# A nanobody against toxin Y4kP

The starting design is a nanobody (VHH) of 126 residues, directed at the bacterial toxin Y4kP. All structures and binding effects here come from computation rather than experiment.

Target sequence: MKIEWLPVAEKNRASQLAYVAERNLWAAIDMGDAIEAAVERLVEHPHIGRLGRREGTRELVVVGTPYVIAYRIESETVVILRLLHGAQRWPRRL

Starting design: EVQLQASGGGLVQAGGSLRLSCAASGRTSSILIVAWFRQAPGKEREFVTAIIWSSDLTSYTDSVKGRFTISRDNAKNTVYLEMNSLKPEDTAVYYCATVTKKGGLPHTDEEIYNYWGQGTQVTVSS

Numbering runs sequentially along each chain and follows no antibody scheme.

The binder sits on a mostly helical stretch of the target, from Leu17 to Asp30. Its Leu32 and Ile33 in CDR1, and Val99, Lys102 and Ile112 in CDR3, gather around target Trp26, to which Leu105 makes a backbone hydrogen bond. Target Leu25 lies against binder Ile33, Ile52, Ser59 and His107, while binder Leu57 covers target Leu17, Ala18 and Ala21. Salt bridges join binder Lys102 to target Asp30 and framework Lys65 to target Glu22.

Each mutant is built from, and compared with, the working design, meaning the best so far.

## 1. I52F

The I52F mutant is predicted to bind far more weakly than the working design. Ile52, in CDR2, rests against target Leu25 and Ile29, whereas phenylalanine yields no reliable model of the complex. A rigid ring may be too large for this aliphatic patch.

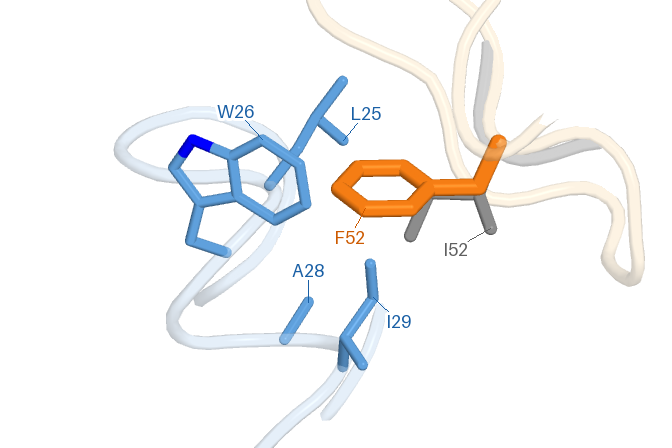
I52F laid onto the earlier pose near target Leu25 and Ile29, with the old side chain gray, the new one orange and target residues blue. Each close-up shows one of several predicted models, with close polar atoms joined by dashes; the text counts only contacts that most of the models share.

## 2. L57M and S59T

With L57M and S59T in place, the binder is expected to fall far short of the working design. The original CDR2 residues cover the target from Leu17 to Leu25, but the mutant cannot be placed with confidence. Both edits are chemically mild, which suggests that shape matters for at least one of them.

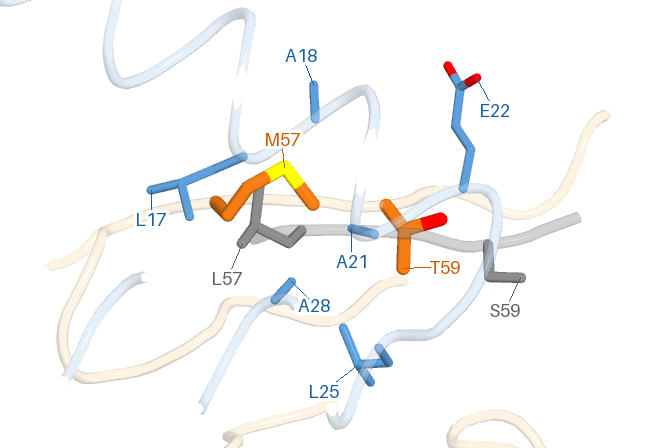
L57M and S59T near target Leu17, Ala21 and Leu25.

## 3. L32I

The L32I mutant should bind more avidly, by prediction, and becomes the working design. Both side chains lie against target Trp26, so the contacts do not explain the gain. Isoleucine branches closer to the backbone and may fit the indole ring better.

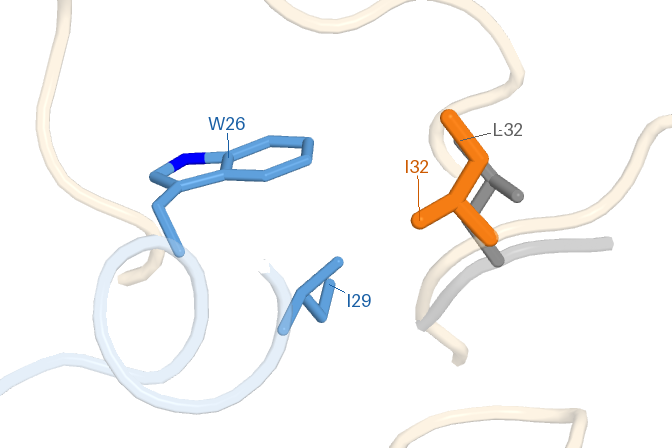
L32I near target Trp26 and Ile29.

## 4. T58G, S59Y and G103A

Adding T58G, S59Y and G103A should leave predicted binding about the same, and they are not kept. In the working design, Ser59 hydrogen-bonds to the backbone of target Glu22. Tyrosine gives up that bond but spreads across Glu22, Arg23 and Leu25, perhaps an even trade. Binder positions 58 and 103 only graze the target, before and after.

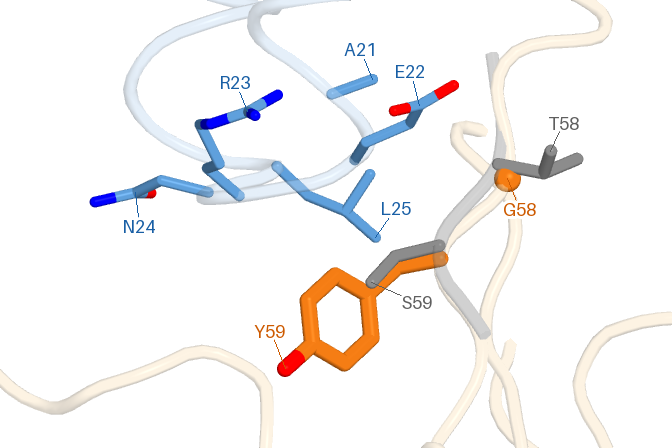
S59Y and T58G near target Glu22, Arg23 and Leu25.

## 5. S30T

The binder is altered by S30T, and its modelled grip stays much as it was. Neither serine nor threonine at this CDR1 position makes lasting contact with the target, so the added methyl group has little to act on. The working design is unchanged.

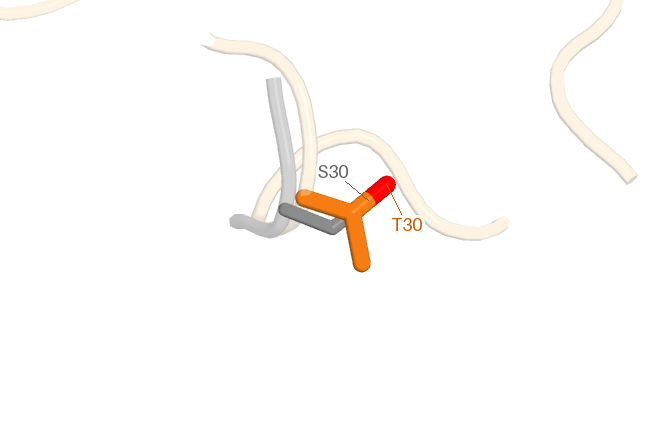
S30T, with no target residue close enough to draw.

## 6. P106I

The P106I mutant and the working design are predicted to bind about equally, so proline stays. Pro106, in CDR3, just brushes target Trp26, and isoleucine also brushes Arg23 and Asn24. The backbone hydrogen bond to Trp26 passes from binder Leu105 to Gly103, while Leu105 bonds to Asn24 instead. The loop appears to find a comparable arrangement.

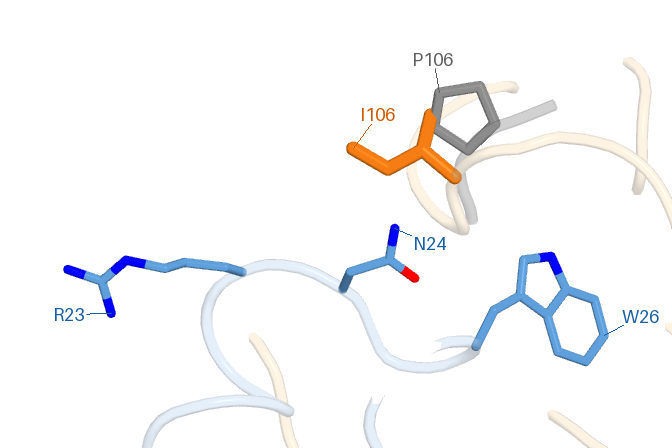
P106I near target Arg23, Asn24 and Trp26.

## 7. I32G, P106D and H107F

With I32G, P106D and H107F in place, the binder is predicted to perform far worse, and no dependable pose emerges. Glycine removes a side chain from target Trp26, and aspartate puts a charge near it. Phenylalanine cannot make the hydrogen bond that His107 offers to the backbone of target Leu25. Any of these could contribute.

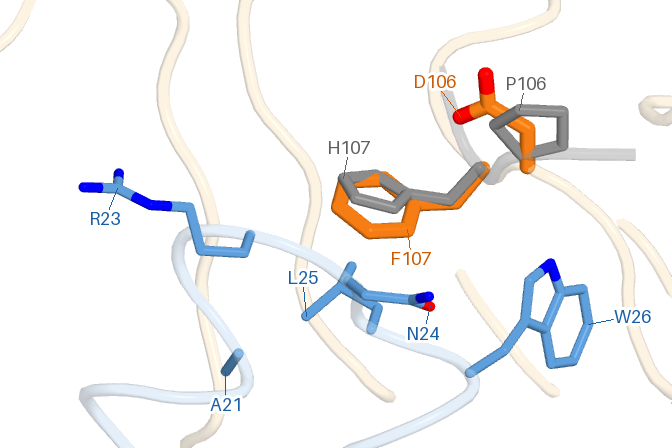
H107F and P106D laid onto the earlier pose near target Asn24, Leu25 and Trp26.

## 8. L57M and P106V

The mutant carrying L57M and P106V is expected to bind far less avidly. Methionine still reaches target Leu17 but exchanges Ala21 for Ala28, while Val106 stays peripheral. Since the similar P106I is tolerated and L57M also appears in mutant 2, methionine is the likelier cause, though it is never tested alone.

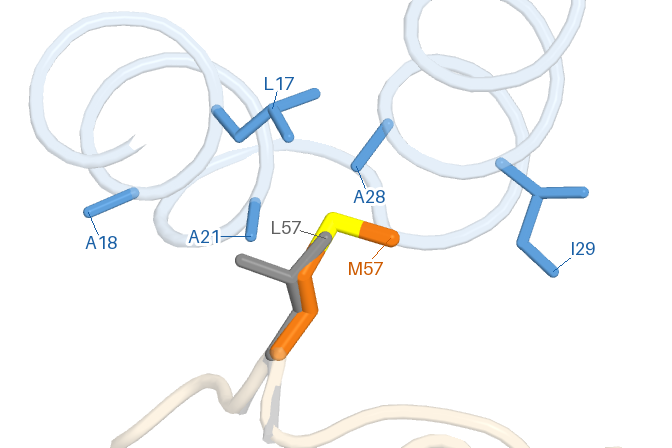
L57M near target Leu17, Ala21 and Ala28.

## 9. I32Y, I33V and S59H

Adding I32Y, I33V and S59H should make predicted binding much weaker. The mutant has no trustworthy pose. Tyrosine may crowd target Trp26, valine shortens a side chain that spans Leu25, Trp26 and Ile29, and histidine replaces the small serine beside Glu22. Their effects cannot be separated.

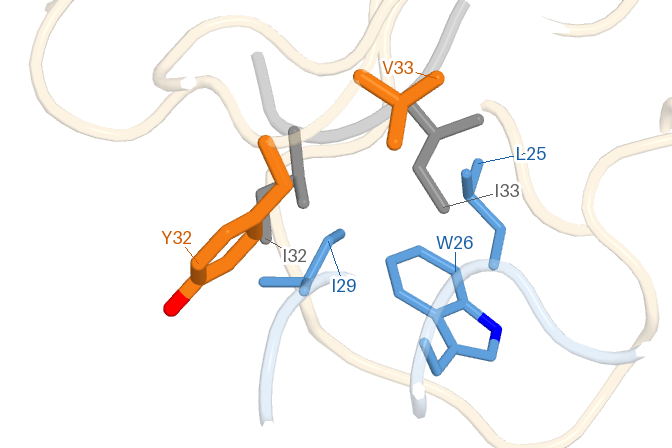
I33V and I32Y near target Leu25, Trp26 and Ile29.

## 10. L57V, S59R and K102W

The binder is altered by L57V, S59R and K102W, and its computed grip loosens greatly. The model settles on no convincing placement. Tryptophan cannot replace the salt bridge from Lys102 to target Asp30, but the shorter Val57 and longer Arg59 could also upset the fit of CDR2.

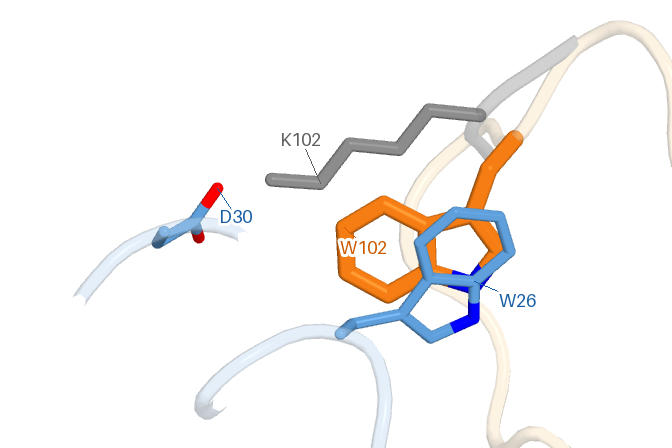
K102W laid onto the earlier pose near target Trp26 and Asp30.

## 11. P106K

The P106K mutant is predicted to bind more weakly than the working design. Lysine, like proline, only skims target Trp26, so the contacts offer no explanation. Because isoleucine is tolerated here, the cost may come from charge or flexibility rather than from losing the proline ring as such.

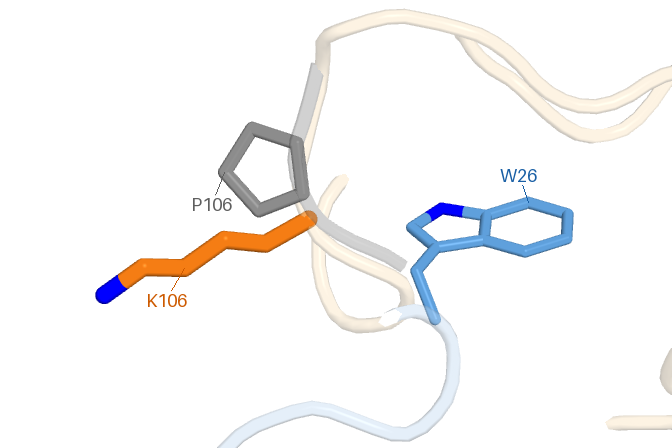
P106K near target Trp26.

## 12. L57E and L105M

With L57E and L105M in place, the binder is expected to do far worse than the working design. Met105 keeps the backbone bond to target Trp26, but Glu57 retains Leu17 and loses Ala21. Binder Ile32 also leaves Trp26, Ser59 loses its bond to Glu22, and His107 leaves Asn24. A carboxylate on a nonpolar patch is a plausible source of this wider disruption.

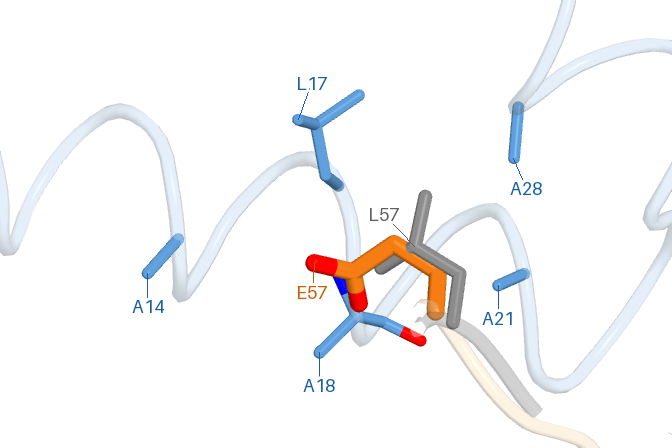
L57E near target Leu17, Ala18 and Ala21.

## 13. S59I, K102R and H107V

The mutant with S59I, K102R and H107V should bind far less avidly, as modelled. Arg102 preserves the contacts with target Trp26 and Asp30, but the pose shifts. Ile59 moves to Ala18 and Ala21, and Val107 bonds to Ala21 through its backbone. The side-chain hydrogen bonds to the Glu22 and Leu25 backbone are gone, and binder Ile33 and Leu105 lose their hold on Trp26. The two polar residues may help keep the binder aligned.

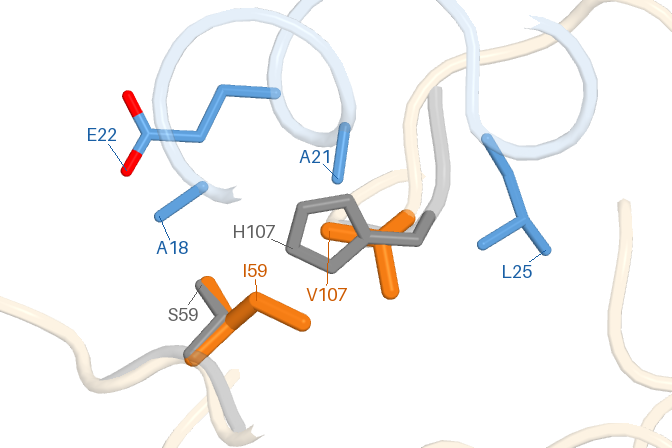
H107V and S59I near target Ala18, Ala21 and Leu25, with the old binder laid onto the new pose.

## 14. S59F

Adding S59F is predicted to weaken binding greatly. Phenylalanine lies against target Ala21 and Leu25 and cannot hydrogen-bond to Glu22. Despite some new contacts elsewhere, binder Ile52 leaves Leu25, Leu57 leaves Ala21 and His107 leaves Asn24.

Bulk alone is an incomplete explanation, since tyrosine is tolerated in mutant 4. Its hydroxyl, or the accompanying edits such as the neighboring T58G, may make the difference.

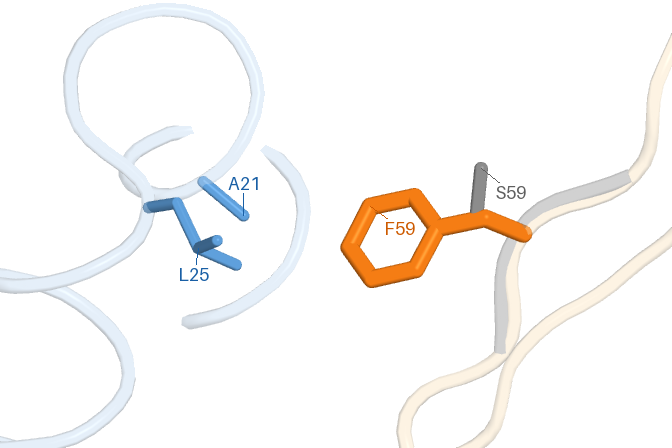
S59F near target Ala21 and Leu25, with the old binder laid onto the new pose.

## 15. G103S and G104P

The binder is altered by G103S and G104P. Its predicted grip tightens, and both edits enter the working design. Ser103 settles against target Trp26, which glycine only grazed, while position 104 stays clear of the target. Replacing consecutive glycines may also stiffen CDR3 in a useful shape, but neither edit can be credited alone.

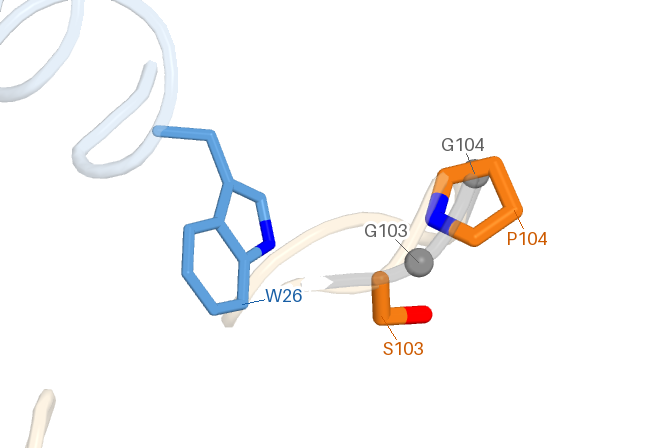
G103S and G104P near target Trp26.

## 16. I33Y and I112N

The mutant with I33Y and I112N is predicted to bind more weakly than the working design. Tyr33 maintains contact with target Leu25 and Trp26, but polar Asn112 scarcely reaches the indole, and binder Leu105 loses its backbone bond to it. Thinner nonpolar cover on Trp26 may be responsible, although the larger tyrosine could also disturb the site.

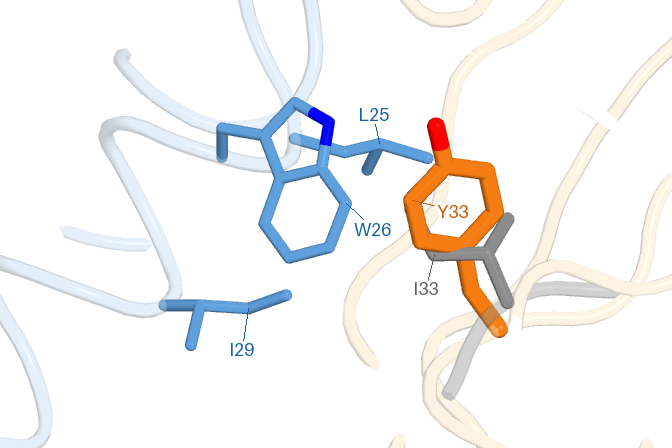
I33Y near target Leu25, Trp26 and Ile29.

## 17. S30T, D56G and K102R

With S30T, D56G and K102R in place, the binder is predicted to outperform the working design, and all three are carried forward. Arginine, like lysine, lies along target Trp26 and pairs with Asp30. Binder positions 30 and 56 remain out of contact, and Lys65 gains packing against target Glu22.

S30T alone changed little earlier, which points toward the other two edits. The guanidinium group may suit Asp30 and the indole better, or glycine may ease the CDR2 turn.

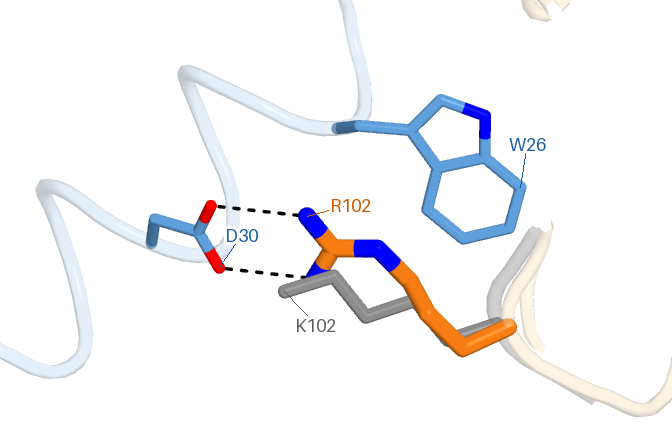
K102R near target Trp26 and Asp30.

## 18. I32L, I33V and R102V

The mutant with I32L, I33V and R102V is expected to bind far less avidly and is not kept. No reliable pose is found. All three positions touch target Trp26 in the working design: the edits undo the earlier gain at 32, shorten 33 and remove the charge that pairs with Asp30.

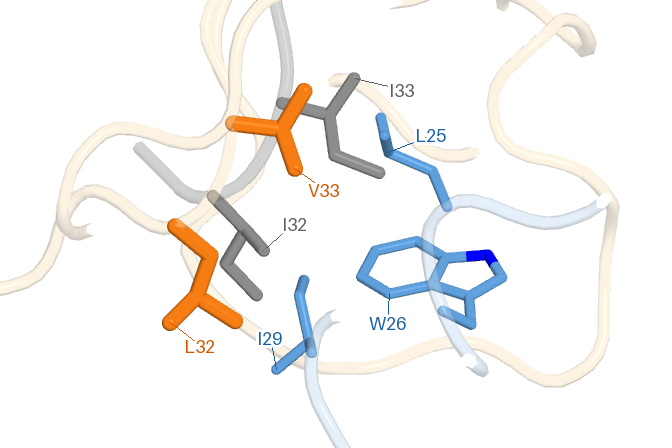
I33V and I32L near target Leu25, Trp26 and Ile29.

## The final design

The best design overall is mutant 17, which carries S30T, L32I, D56G, K102R, G103S and G104P. It is predicted to bind far better than the start, with a confidently modelled interface.

Final design: EVQLQASGGGLVQAGGSLRLSCAASGRTSTIIIVAWFRQAPGKEREFVTAIIWSSGLTSYTDSVKGRFTISRDNAKNTVYLEMNSLKPEDTAVYYCATVTKRSPLPHTDEEIYNYWGQGTQVTVSS

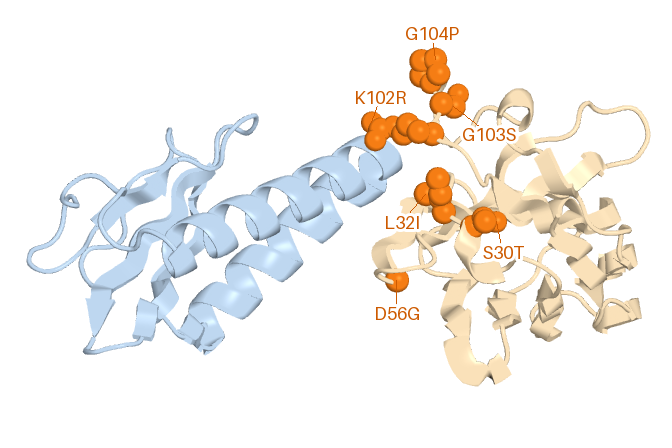
The final complex, with the target pale blue, the binder pale orange and side chains that differ from the start as orange spheres.

## What the target wants from a binder

The predictions favor close aliphatic cover for target Leu25 and Trp26, supplied by isoleucines at binder positions 32, 33, 52 and 112 and by Val99. Leu57 suits the patch at target Leu17 and Ala21, and every mutant replacing it fares far worse, though always with other edits present.

Around this core, the favored design keeps Ser59 and His107 bonded to the target backbone, and the backbone of Leu105 bonded to Trp26. It places long, positive side chains at 65 and 102, opposite target Glu22 and Asp30. The gains come from fine adjustment: isoleucine at 32, Ser103 with Pro104, and Arg102 together with Gly56 and Thr30.

The predictions argue against phenylalanine at 52 or 59 and lysine at 106. Less certainly, because the edits come in groups, they discourage a charge at 57, stripping nonpolar cover from Trp26, and giving up the salt bridge to Asp30.